# Designing an antibody against a molybdopterin synthase sulfur carrier subunit

A phenylalanine on a short helix, beside an aspartate, marks this site on the molybdopterin synthase sulfur carrier subunit of an Actinomycetes bacterium. The binder is an antibody Fv with heavy (HC) and light (LC) chains, each numbered sequentially. All structures and outcomes here are computed, and none has been confirmed by experiment.

Target: MPTIRIPPILRPEAGNNRQVETGGSTVREALNELVTTYPGLANRIFAGDELPQFLNVFIDGQDVRLFDGLDTAVSPGTTVILLPAVAGGAR

Starting design and first lead: VH: EVQLVESGGGLVQPGGSLRLSCAASGFTFNYHSIHWVRQAPGKGLEWVAKINAGGGTTYYADSVKGRFTISADTSKNTAYLQMNSLRAEDTAVYYCSRRGTGDSYLYLAYWGQGTLVTVSS VL: DIQMTQSPSSLSASVGDRVTITCRASQDIDDKLAWYQQKPGKAPKLLIYSADNLQSGVPSRFSGSRSGTDFTLTISSLQPEDFATYYCQQVDNTSPYTFGQGTKVEIK

This is the structural model for those sequences.
């Protein structure tokens, strides 16, 4: 099962877990399962049906926006890292 | 350098079948989706289908559901569009395309040169 | 599905003219809109992403803007190489990608 690493700021809404194992074959499916289990995360993980500006998602040390975004494939050995963006995160 | 090369277009009769290929290079194929977009002669662009190459998740336009199947072979870095029960209105240039990266990651930034499919008696 | 209504369907202009092409989405798509240029016999080329950001290598005479669900592509001073067909495209993940019907820009 893919593993989602939870940043400290989000852990209170994720049962205080540092990481959560999920199913799914894409980042979207894994994050949807996370939100189903912990509904308080919904507006922290998604902006509508896409990633919000205030959250970065990493696989293999790279932002998934360098791949297929939420549609990026995951496998049982994949670690998906959630990182909050810096406040005022304009580029 | 990202490259996409379509092949497999040709002349086919109504009701027939044809398989298009999109050979990809210059990127990690498993982490990207491949899109097919078609353009009938003298007409606009129509999105047809996409596949997440590594996960195999597929999406289709209503106009082709049940007749077209998109697939990928990650060992060959190639996506395919299997077109069955072809109709005259499927006559078009078929492009394969991939999204950009960074700030443009949602948008189709890389395109092949297209392959022509003609469905005619 | 999200409908993209593009206007005009064609226009004639001279080199040096300011050209404006509009696209309206049938529902809110935020800024998830692209503009493409297509020359005869060629694949589309991405010009503008996220409504108003120039793709790398695109001349600064091209610009995009958004007002609600209305999107505009502007060419500030038309050049000979700009005679082409232009398409808008929405990329909202809640429906299939859809294109406007295109705007053909012709020499007057």
């Amino acid at each position: 099962m893919p593993t989602i690493r939870i940043p400290p700021i989000l852990r209170p809404e994720a049962g205080n877990n540092r990481q959560v194992e999920t199913g799914g074959s894409t980042v979207r499916e894994a994050l949807n399962e996370l939100v189903t289990t912990y509904p308080g995360l919904a507006n922290r993980i998604f902006a509508g049906d896409e990633l919000p500006q205030f959250l970065n998602v990493f696989i293999d040390g790279q932002d998934v926006r360098l791949f297929d975004g939420l549609d990026t494939a995951v496998s049982p050995g994949t670690t998906v890292i959630l990182l909050p963006a810096v406040a005022g995160g304009a580029r | 350098e990202v490259q996409l090369v379509e092949s497999g277009g040709g002349l086919v009769q109504p009701g027939g079948s044809l398989r298009l290929s999109c050979a990809a290079s210059g990127f990690t194929f498993n982490y990207h989706s491949i899109h097919w977009v078609r353009q009938a002669p003298g007409k606009g662009l129509e999105w047809v289908a996409k596949i997440n190459a590594g996960g195999g998740t597929t999406y289709y336009a209503d106009s082709v559901k049940g007749r077209f199947t998109i697939s990928a072979d990650t060992s060959k870095n190639t996506a395919y569009l299997q077109m069955n029960s072809l109709r005259a209105e499927d006559t078009a240039v078929y492009y394969c395309s991939r999204r950009g990266t960074g700030d443009s990651y949602l948008y189709l930034a890389y395109w092949g040169q297209g392959t022509l499919v003609t469905v005619s008696s | 599905d999200i409908q993209m209504t593009q206007s005009p369907s064609s226009l004639s202009a001279s080199v040096g003219d300011r050209v404006t092409i509009t696209c309206r989405a049938s529902q809110d798509i935020d800024d998830k809109l692209a503009w493409y240029q297509q020359k005869p016999g060629k694949a589309p080329k991405l010009l503008i992403y996220s409504a108003d950001n120039l793709q790398s290598g695109v001349p600064s005479r091209f610009s995009g803007s958004r007002s609600g669900t209305d999107f505009t592509l502007t060419i500030s001073s038309l050049q000979p190489e700009d005679f082409a067909t232009y398409y808008c495209q929405q990329v909202d993940n809640t429906s299939p990608y859809t294109f406007g019907q295109g705007t053909k820009v012709e020499i007057k």

## 1. HC Y31F+Y105F

After these mutations, does the antibody bind more or less avidly?

Prediction: Less avidly, it seems, with no reliable pose. HC Tyr31 in CDR-H1 normally rests against target Ile59, Phe67 and Thr72 and hydrogen-bonds to Asp60, while HC Tyr105 in CDR-H3 lies against target Arg65 and Gly69. Phenylalanine keeps both rings but lacks the hydroxyl, so losing the Asp60 bond may matter.

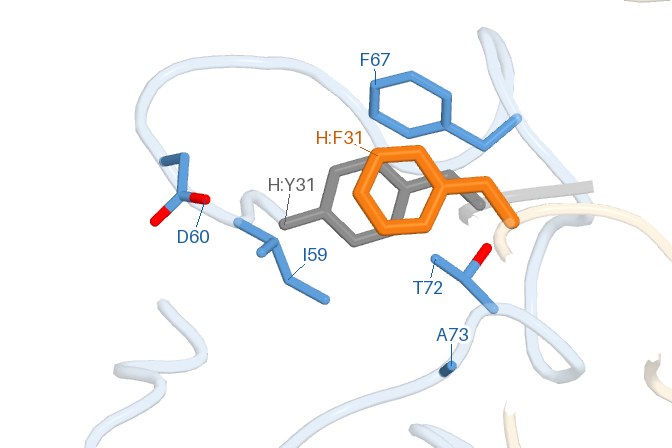
HC Y31F near target Ile59, Asp60 and Phe67, with the old side chain gray, the new one orange and target residues blue. Dashes in these pictures mark polar contacts in a single prediction; the description keeps to bonds found in a majority of the models.

## 2. HC I34M+G55N+T101S

How does this design stack up against the current lead?

Prediction: Ahead on binding, so all three mutations carry forward. HC Gly55 in CDR-H2 only grazes the target, whereas asparagine hydrogen-bonds to the side chain and backbone of target Ser25, a plausible source of the gain. HC Met34 makes no steady contact, HC Ser101 still touches target Leu66, and HC Leu106 now meets target Glu50.

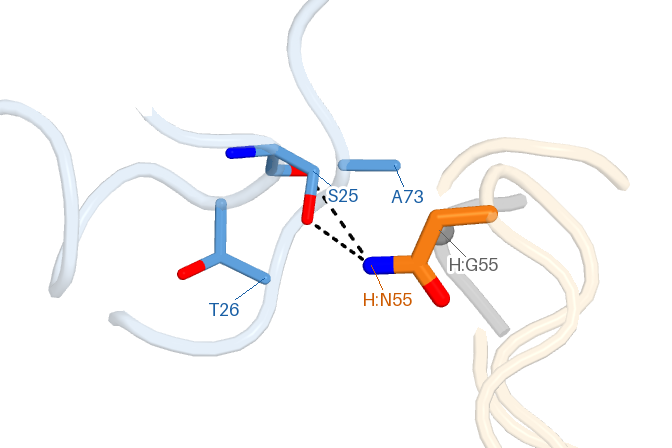
HC G55N near target Ser25, Thr26 and Ala73.

## 3. HC H32W+G54I+L106R

Do these mutations reduce binding?

Prediction: Yes, sharply, and the pose becomes uncertain. In the lead, HC His32 leans on target Phe67, HC Gly54 skims target Ala73, and HC Leu106 touches target Glu50. All three replacements are larger, so crowding is possible.

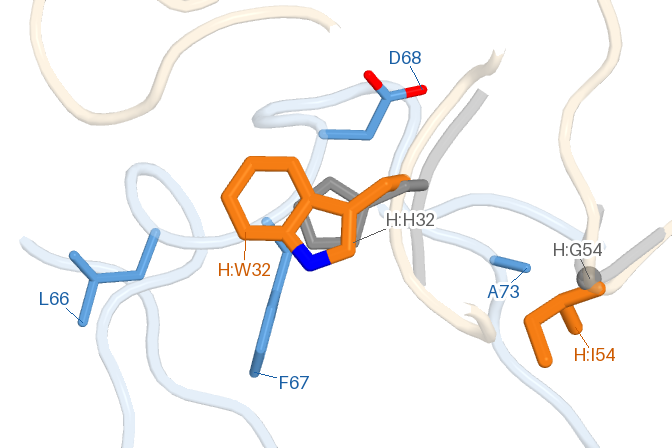
HC G54I+H32W, overlaid on the earlier pose, near target Phe67 and Ala73.

## 4. HC T28Y+N52K+G100Q

Claim: this design and the current lead bind about equally. True or false?

Prediction: False; it binds far worse and finds no dependable pose. HC Asn52 normally hydrogen-bonds to the backbone of target Asp71, a short link that lysine may overshoot despite its suitable charge. HC Thr28 and Gly100, both brushing target Phe67, also gain bulk.

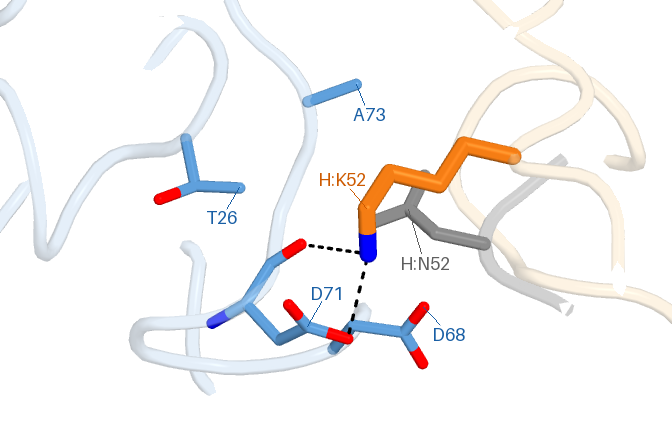
HC N52K near target Asp68 and Asp71.

## 5. HC N55G+S104L+L108F

Do these mutations make binding more or less avid?

Prediction: Much less avid, with no trustworthy pose. Glycine removes the amide that bonds to target Ser25, but the starting design docks without it. The other two CDR-H3 positions have no steady target contact, so contacts alone cannot explain the size of the drop.

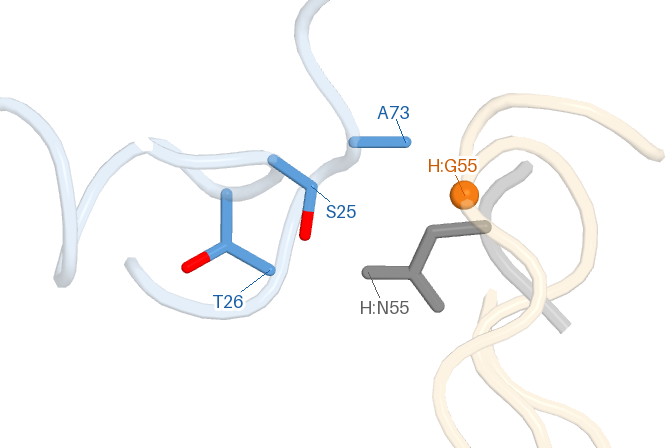
HC N55G near target Ser25 and Thr26.

## 6. HC Y31N+S33K+N52Y

Where does this design stand against the current lead?

Prediction: Far behind on binding, its placement unresolved. Three hydrogen-bonding residues change together: HC Tyr31, Ser33 and Asn52, which link to target Asp60, Asp68 and Asp71, respectively. Ser33 holds Asp68 through both backbone and hydroxyl, which a long lysine is unlikely to reproduce.

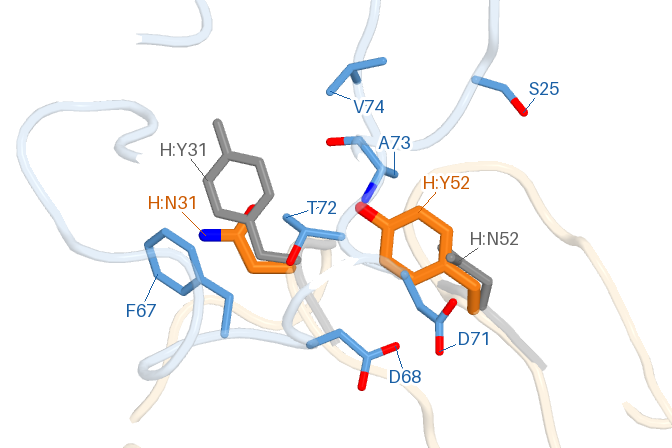
HC Y31N+N52Y, overlaid on the earlier pose, near target Phe67, Asp68 and Asp71.

## 7. HC Y31V+S33H

Does this pair weaken binding?

Prediction: Yes, greatly, and no convincing pose emerges. Valine lacks the ring that spans target Ile59, Phe67 and Thr72, and histidine may be too large for serine's place beside target Asp68.

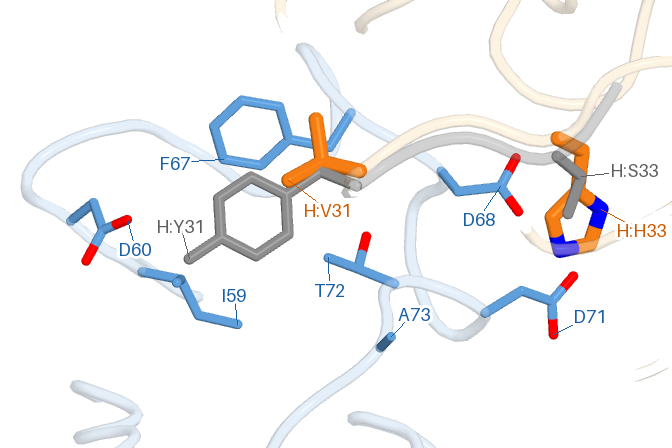
HC Y31V+S33H, overlaid on the earlier pose, near target Ile59, Phe67 and Asp68.

## 8. HC S101G + LC D92R

Claim: this design matches the current lead on binding. True or false?

Prediction: False; it binds better and becomes the lead. LC Asp92 in CDR-L3 has no steady contact in the previous lead, but arginine forms a salt bridge with target Asp49. That charge match probably helps, though it is not tested alone. HC Gly101 only brushes target Arg65 and Leu66, giving up serine's closer contact with Leu66.

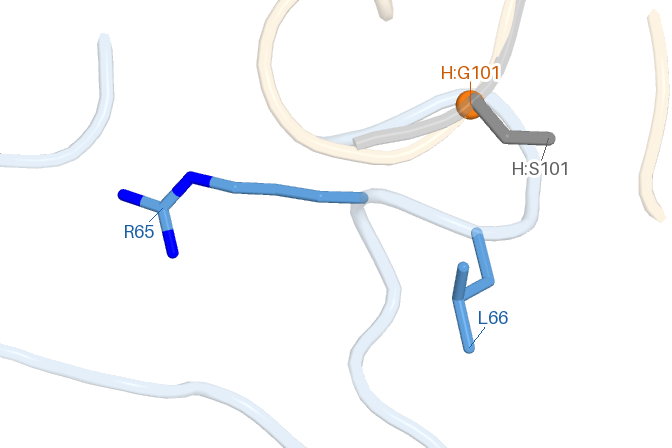
HC S101G near target Arg65 and Leu66.

## 9. HC G54Y+S104P + LC D30S

With these mutations, is binding more or less avid?

Prediction: Far less avid, and the docking is doubtful. HC Ser104 and LC Asp30 make no steady target contact in the lead. HC Gly54 skims target Ala73, where a tyrosine ring may not fit.

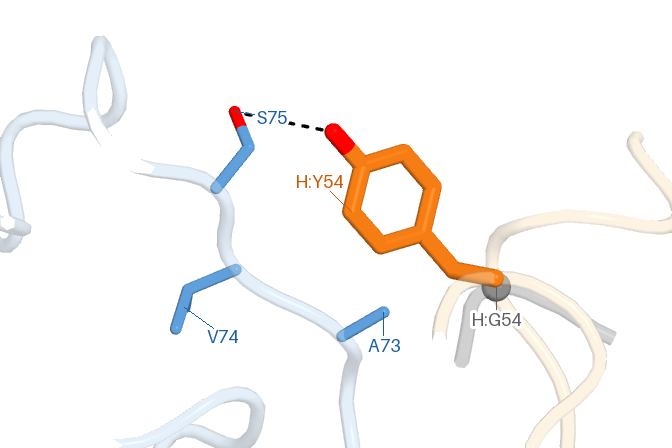
HC G54Y near target Ala73, Val74 and Ser75.

## 10. HC S33R+N52L+L106F

How does this design compare with the current lead?

Prediction: Far behind on binding, without a settled pose. Arginine complements target Asp68 in charge but may be too long to replace HC Ser33. Leucine cannot make the side-chain hydrogen bond that asparagine offers target Asp71, and phenylalanine adds bulk beside target Glu50.

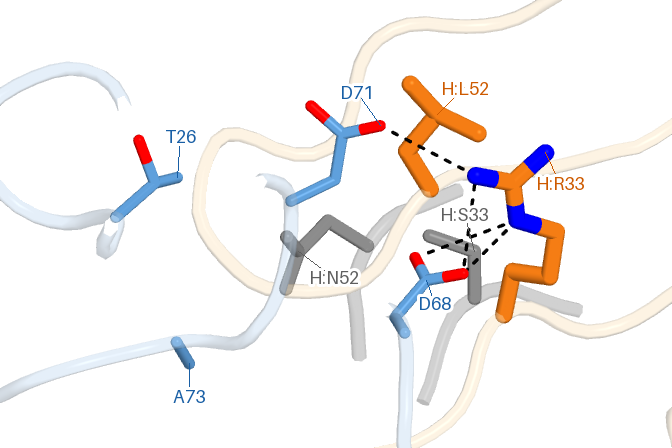
HC S33R+N52L near target Asp68 and Asp71.

## 11. HC Y31F+S33A+G102L

Is binding reduced by these mutations?

Prediction: Yes. HC Phe31 keeps the ring contacts but loses the hydrogen bonds to target Asp60 and Asp68, and HC Ala33 scarcely reaches Asp68. HC Leu102 retains glycine's backbone bond to target Arg65 and adds contact with Leu66, apparently too little to compensate.

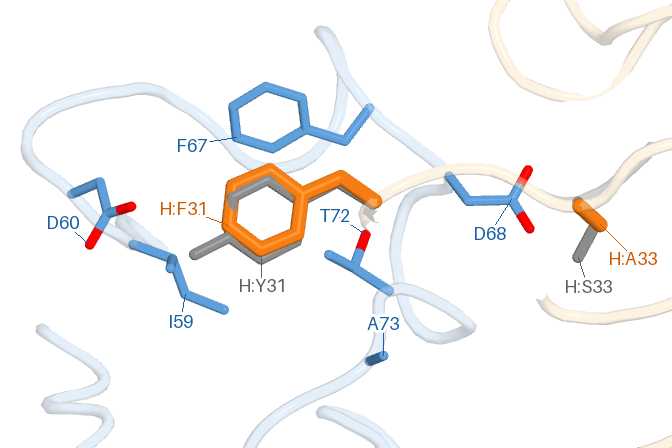
HC Y31F+S33A near target Asp60, Phe67 and Asp68.

## 12. HC Y31N+S33Y+Y105H

Claim: these mutations leave binding about the same. True or false?

Prediction: False; binding is far worse and the pose unreliable. The ring over target Phe67 disappears, while a new one may crowd target Asp68. Histidine is also shorter than HC Tyr105, which in this lead hydrogen-bonds to target Glu50 besides touching Arg65 and Gly69.

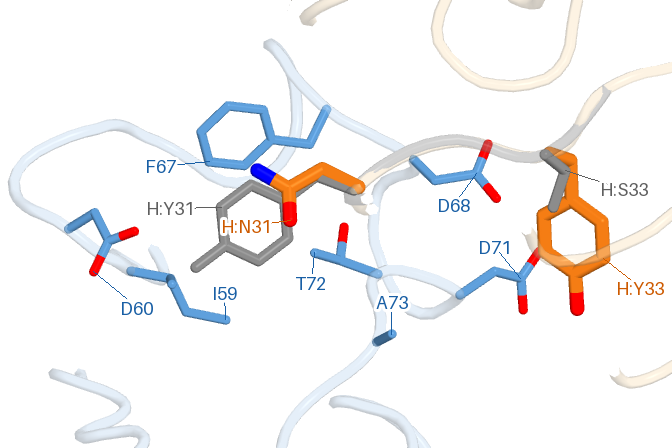
HC Y31N+S33Y, overlaid on the earlier pose, near target Asp60, Phe67 and Asp68.

## 13. HC H32A+L106H + LC R92Y

After these mutations, does the antibody hold on more or less avidly?

Prediction: Much less avidly. HC Ala32 loses histidine's contact with target Phe67, and LC Tyr92 loses the salt bridge to target Asp49. HC Tyr31 and Asn55 each drop a hydrogen bond too. New bonds, including HC His106 to target Glu50 and HC Thr28 to target Gln62, evidently do not make up the difference.

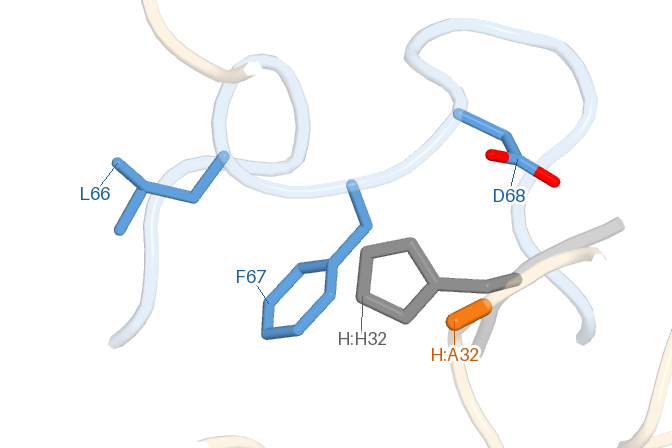
HC H32A near target Leu66, Phe67 and Asp68.

## 14. HC N55S+S104V+L106R

How does this design fare against the current lead?

Prediction: Behind on binding, in a shifted pose. HC Ser55 trades the bonds to target Ser25 for contact with Ala73, and HC Val104 stays clear. HC Arg106 bonds to the backbone of target Ala47 and Leu51. HC Lys50 gains a salt bridge to target Asp71 but nears the like-charged Arg28, while HC Tyr31 leaves target Ile59 and Asp60. The losses seem to outweigh the gains.

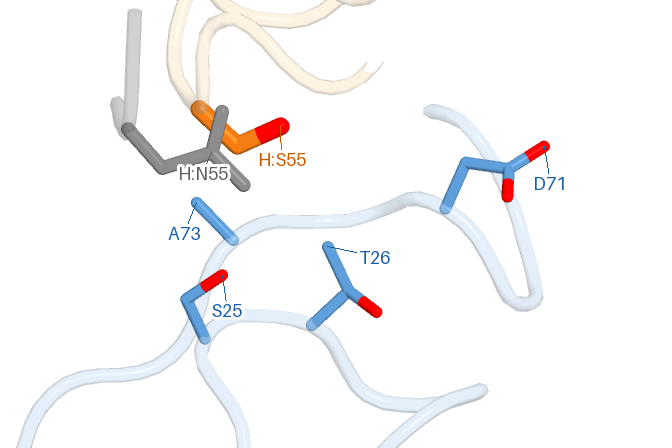
HC N55S near target Ser25 and Ala73.

## 15. HC G54Y+G101S

Does this pair reduce binding?

Prediction: Yes, heavily, leaving no credible pose. Serine at HC position 101 sat against target Leu66 in an earlier lead, so suspicion falls on the tyrosine replacing glycine beside target Ala73.

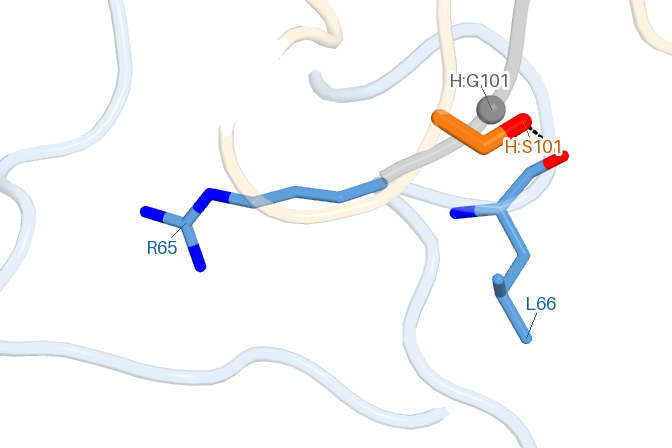
HC G101S near target Arg65 and Leu66.

## 16. HC Y31F+L106Y

Claim: this design binds about as well as the current lead. True or false?

Prediction: False; it binds worse. HC Tyr106 keeps leucine's contact with target Glu50, and LC Lys32 gains a salt bridge there. HC Phe31 preserves the ring contacts and backbone bond but cannot hydrogen-bond to target Asp60, again suggesting that the hydroxyl matters.

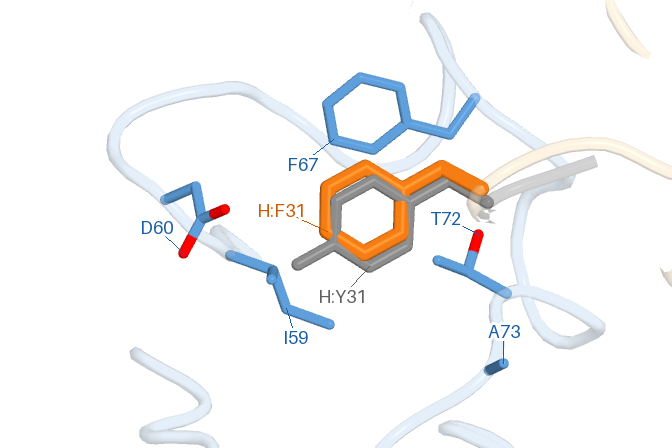
HC Y31F near target Ile59, Asp60 and Phe67.

## 17. HC S104P + LC K32R+S95N

Do these mutations leave binding more or less avid?

Prediction: More avid, and all three are kept. LC Lys32 in CDR-L1 has no steady contact in the previous lead, whereas arginine forms a salt bridge with target Asp49 and rests against Glu50. Its broad charged tip may suit this acidic loop. HC Pro104 and LC Asn95 make no steady contact but could help indirectly.

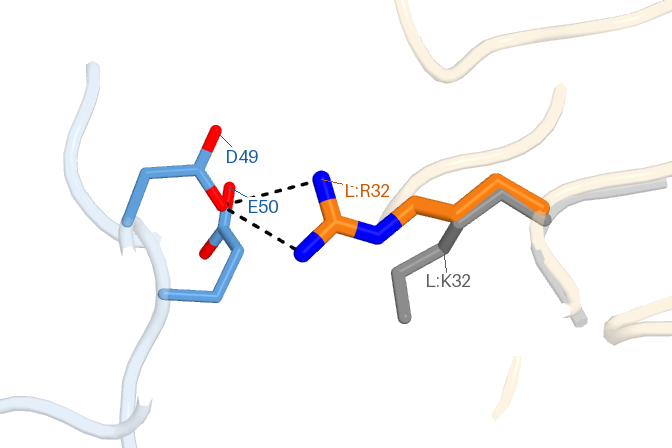
LC K32R near target Asp49 and Glu50.

## What does this target want from a binder?

Design 17 is the best overall, carrying HC I34M+G55N+T101G+S104P and LC K32R+D92R+S95N. It is predicted to bind far better than the start, with moderate confidence in the interface.

Final design: VH: EVQLVESGGGLVQPGGSLRLSCAASGFTFNYHSMHWVRQAPGKGLEWVAKINAGNGTTYYADSVKGRFTISADTSKNTAYLQMNSLRAEDTAVYYCSRRGGGDPYLYLAYWGQGTLVTVSS VL: DIQMTQSPSSLSASVGDRVTITCRASQDIDDRLAWYQQKPGKAPKLLIYSADNLQSGVPSRFSGSRSGTDFTLTISSLQPEDFATYYCQQVRNTNPYTFGQGTKVEIK

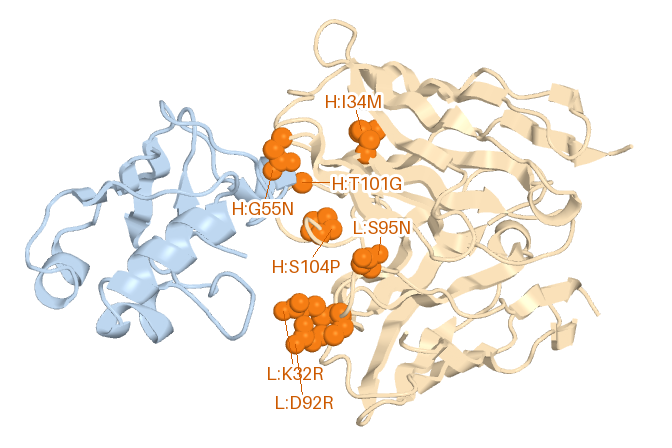
The final complex, with the target pale blue, the binder pale orange and side chains that differ from the start as orange spheres.

The predictions favor aromatic contact around target Phe67: HC His32, and HC Tyr31 with its hydroxyl reaching target Asp60. They favor compact polar residues at HC Ser33, Asn52 and Asn55, facing target Asp68, Asp71 and Ser25. In CDR-H3, Arg99 pairs with target Asp68 and Asp71, Gly102 bonds to the backbone of target Arg65, and Tyr105 and Leu106 meet target Glu50. Arginines at LC positions 32 and 92 complement target Asp49.

The predictions disfavor replacing HC Tyr31, Ser33 or Asn52, or enlarging HC Gly54, though each was only tried alongside other mutations. Positive charge appears useful where there is room for it, as beside target Asp49, but seems a poor substitute for the short hydrogen bonds to Asp68 and Asp71.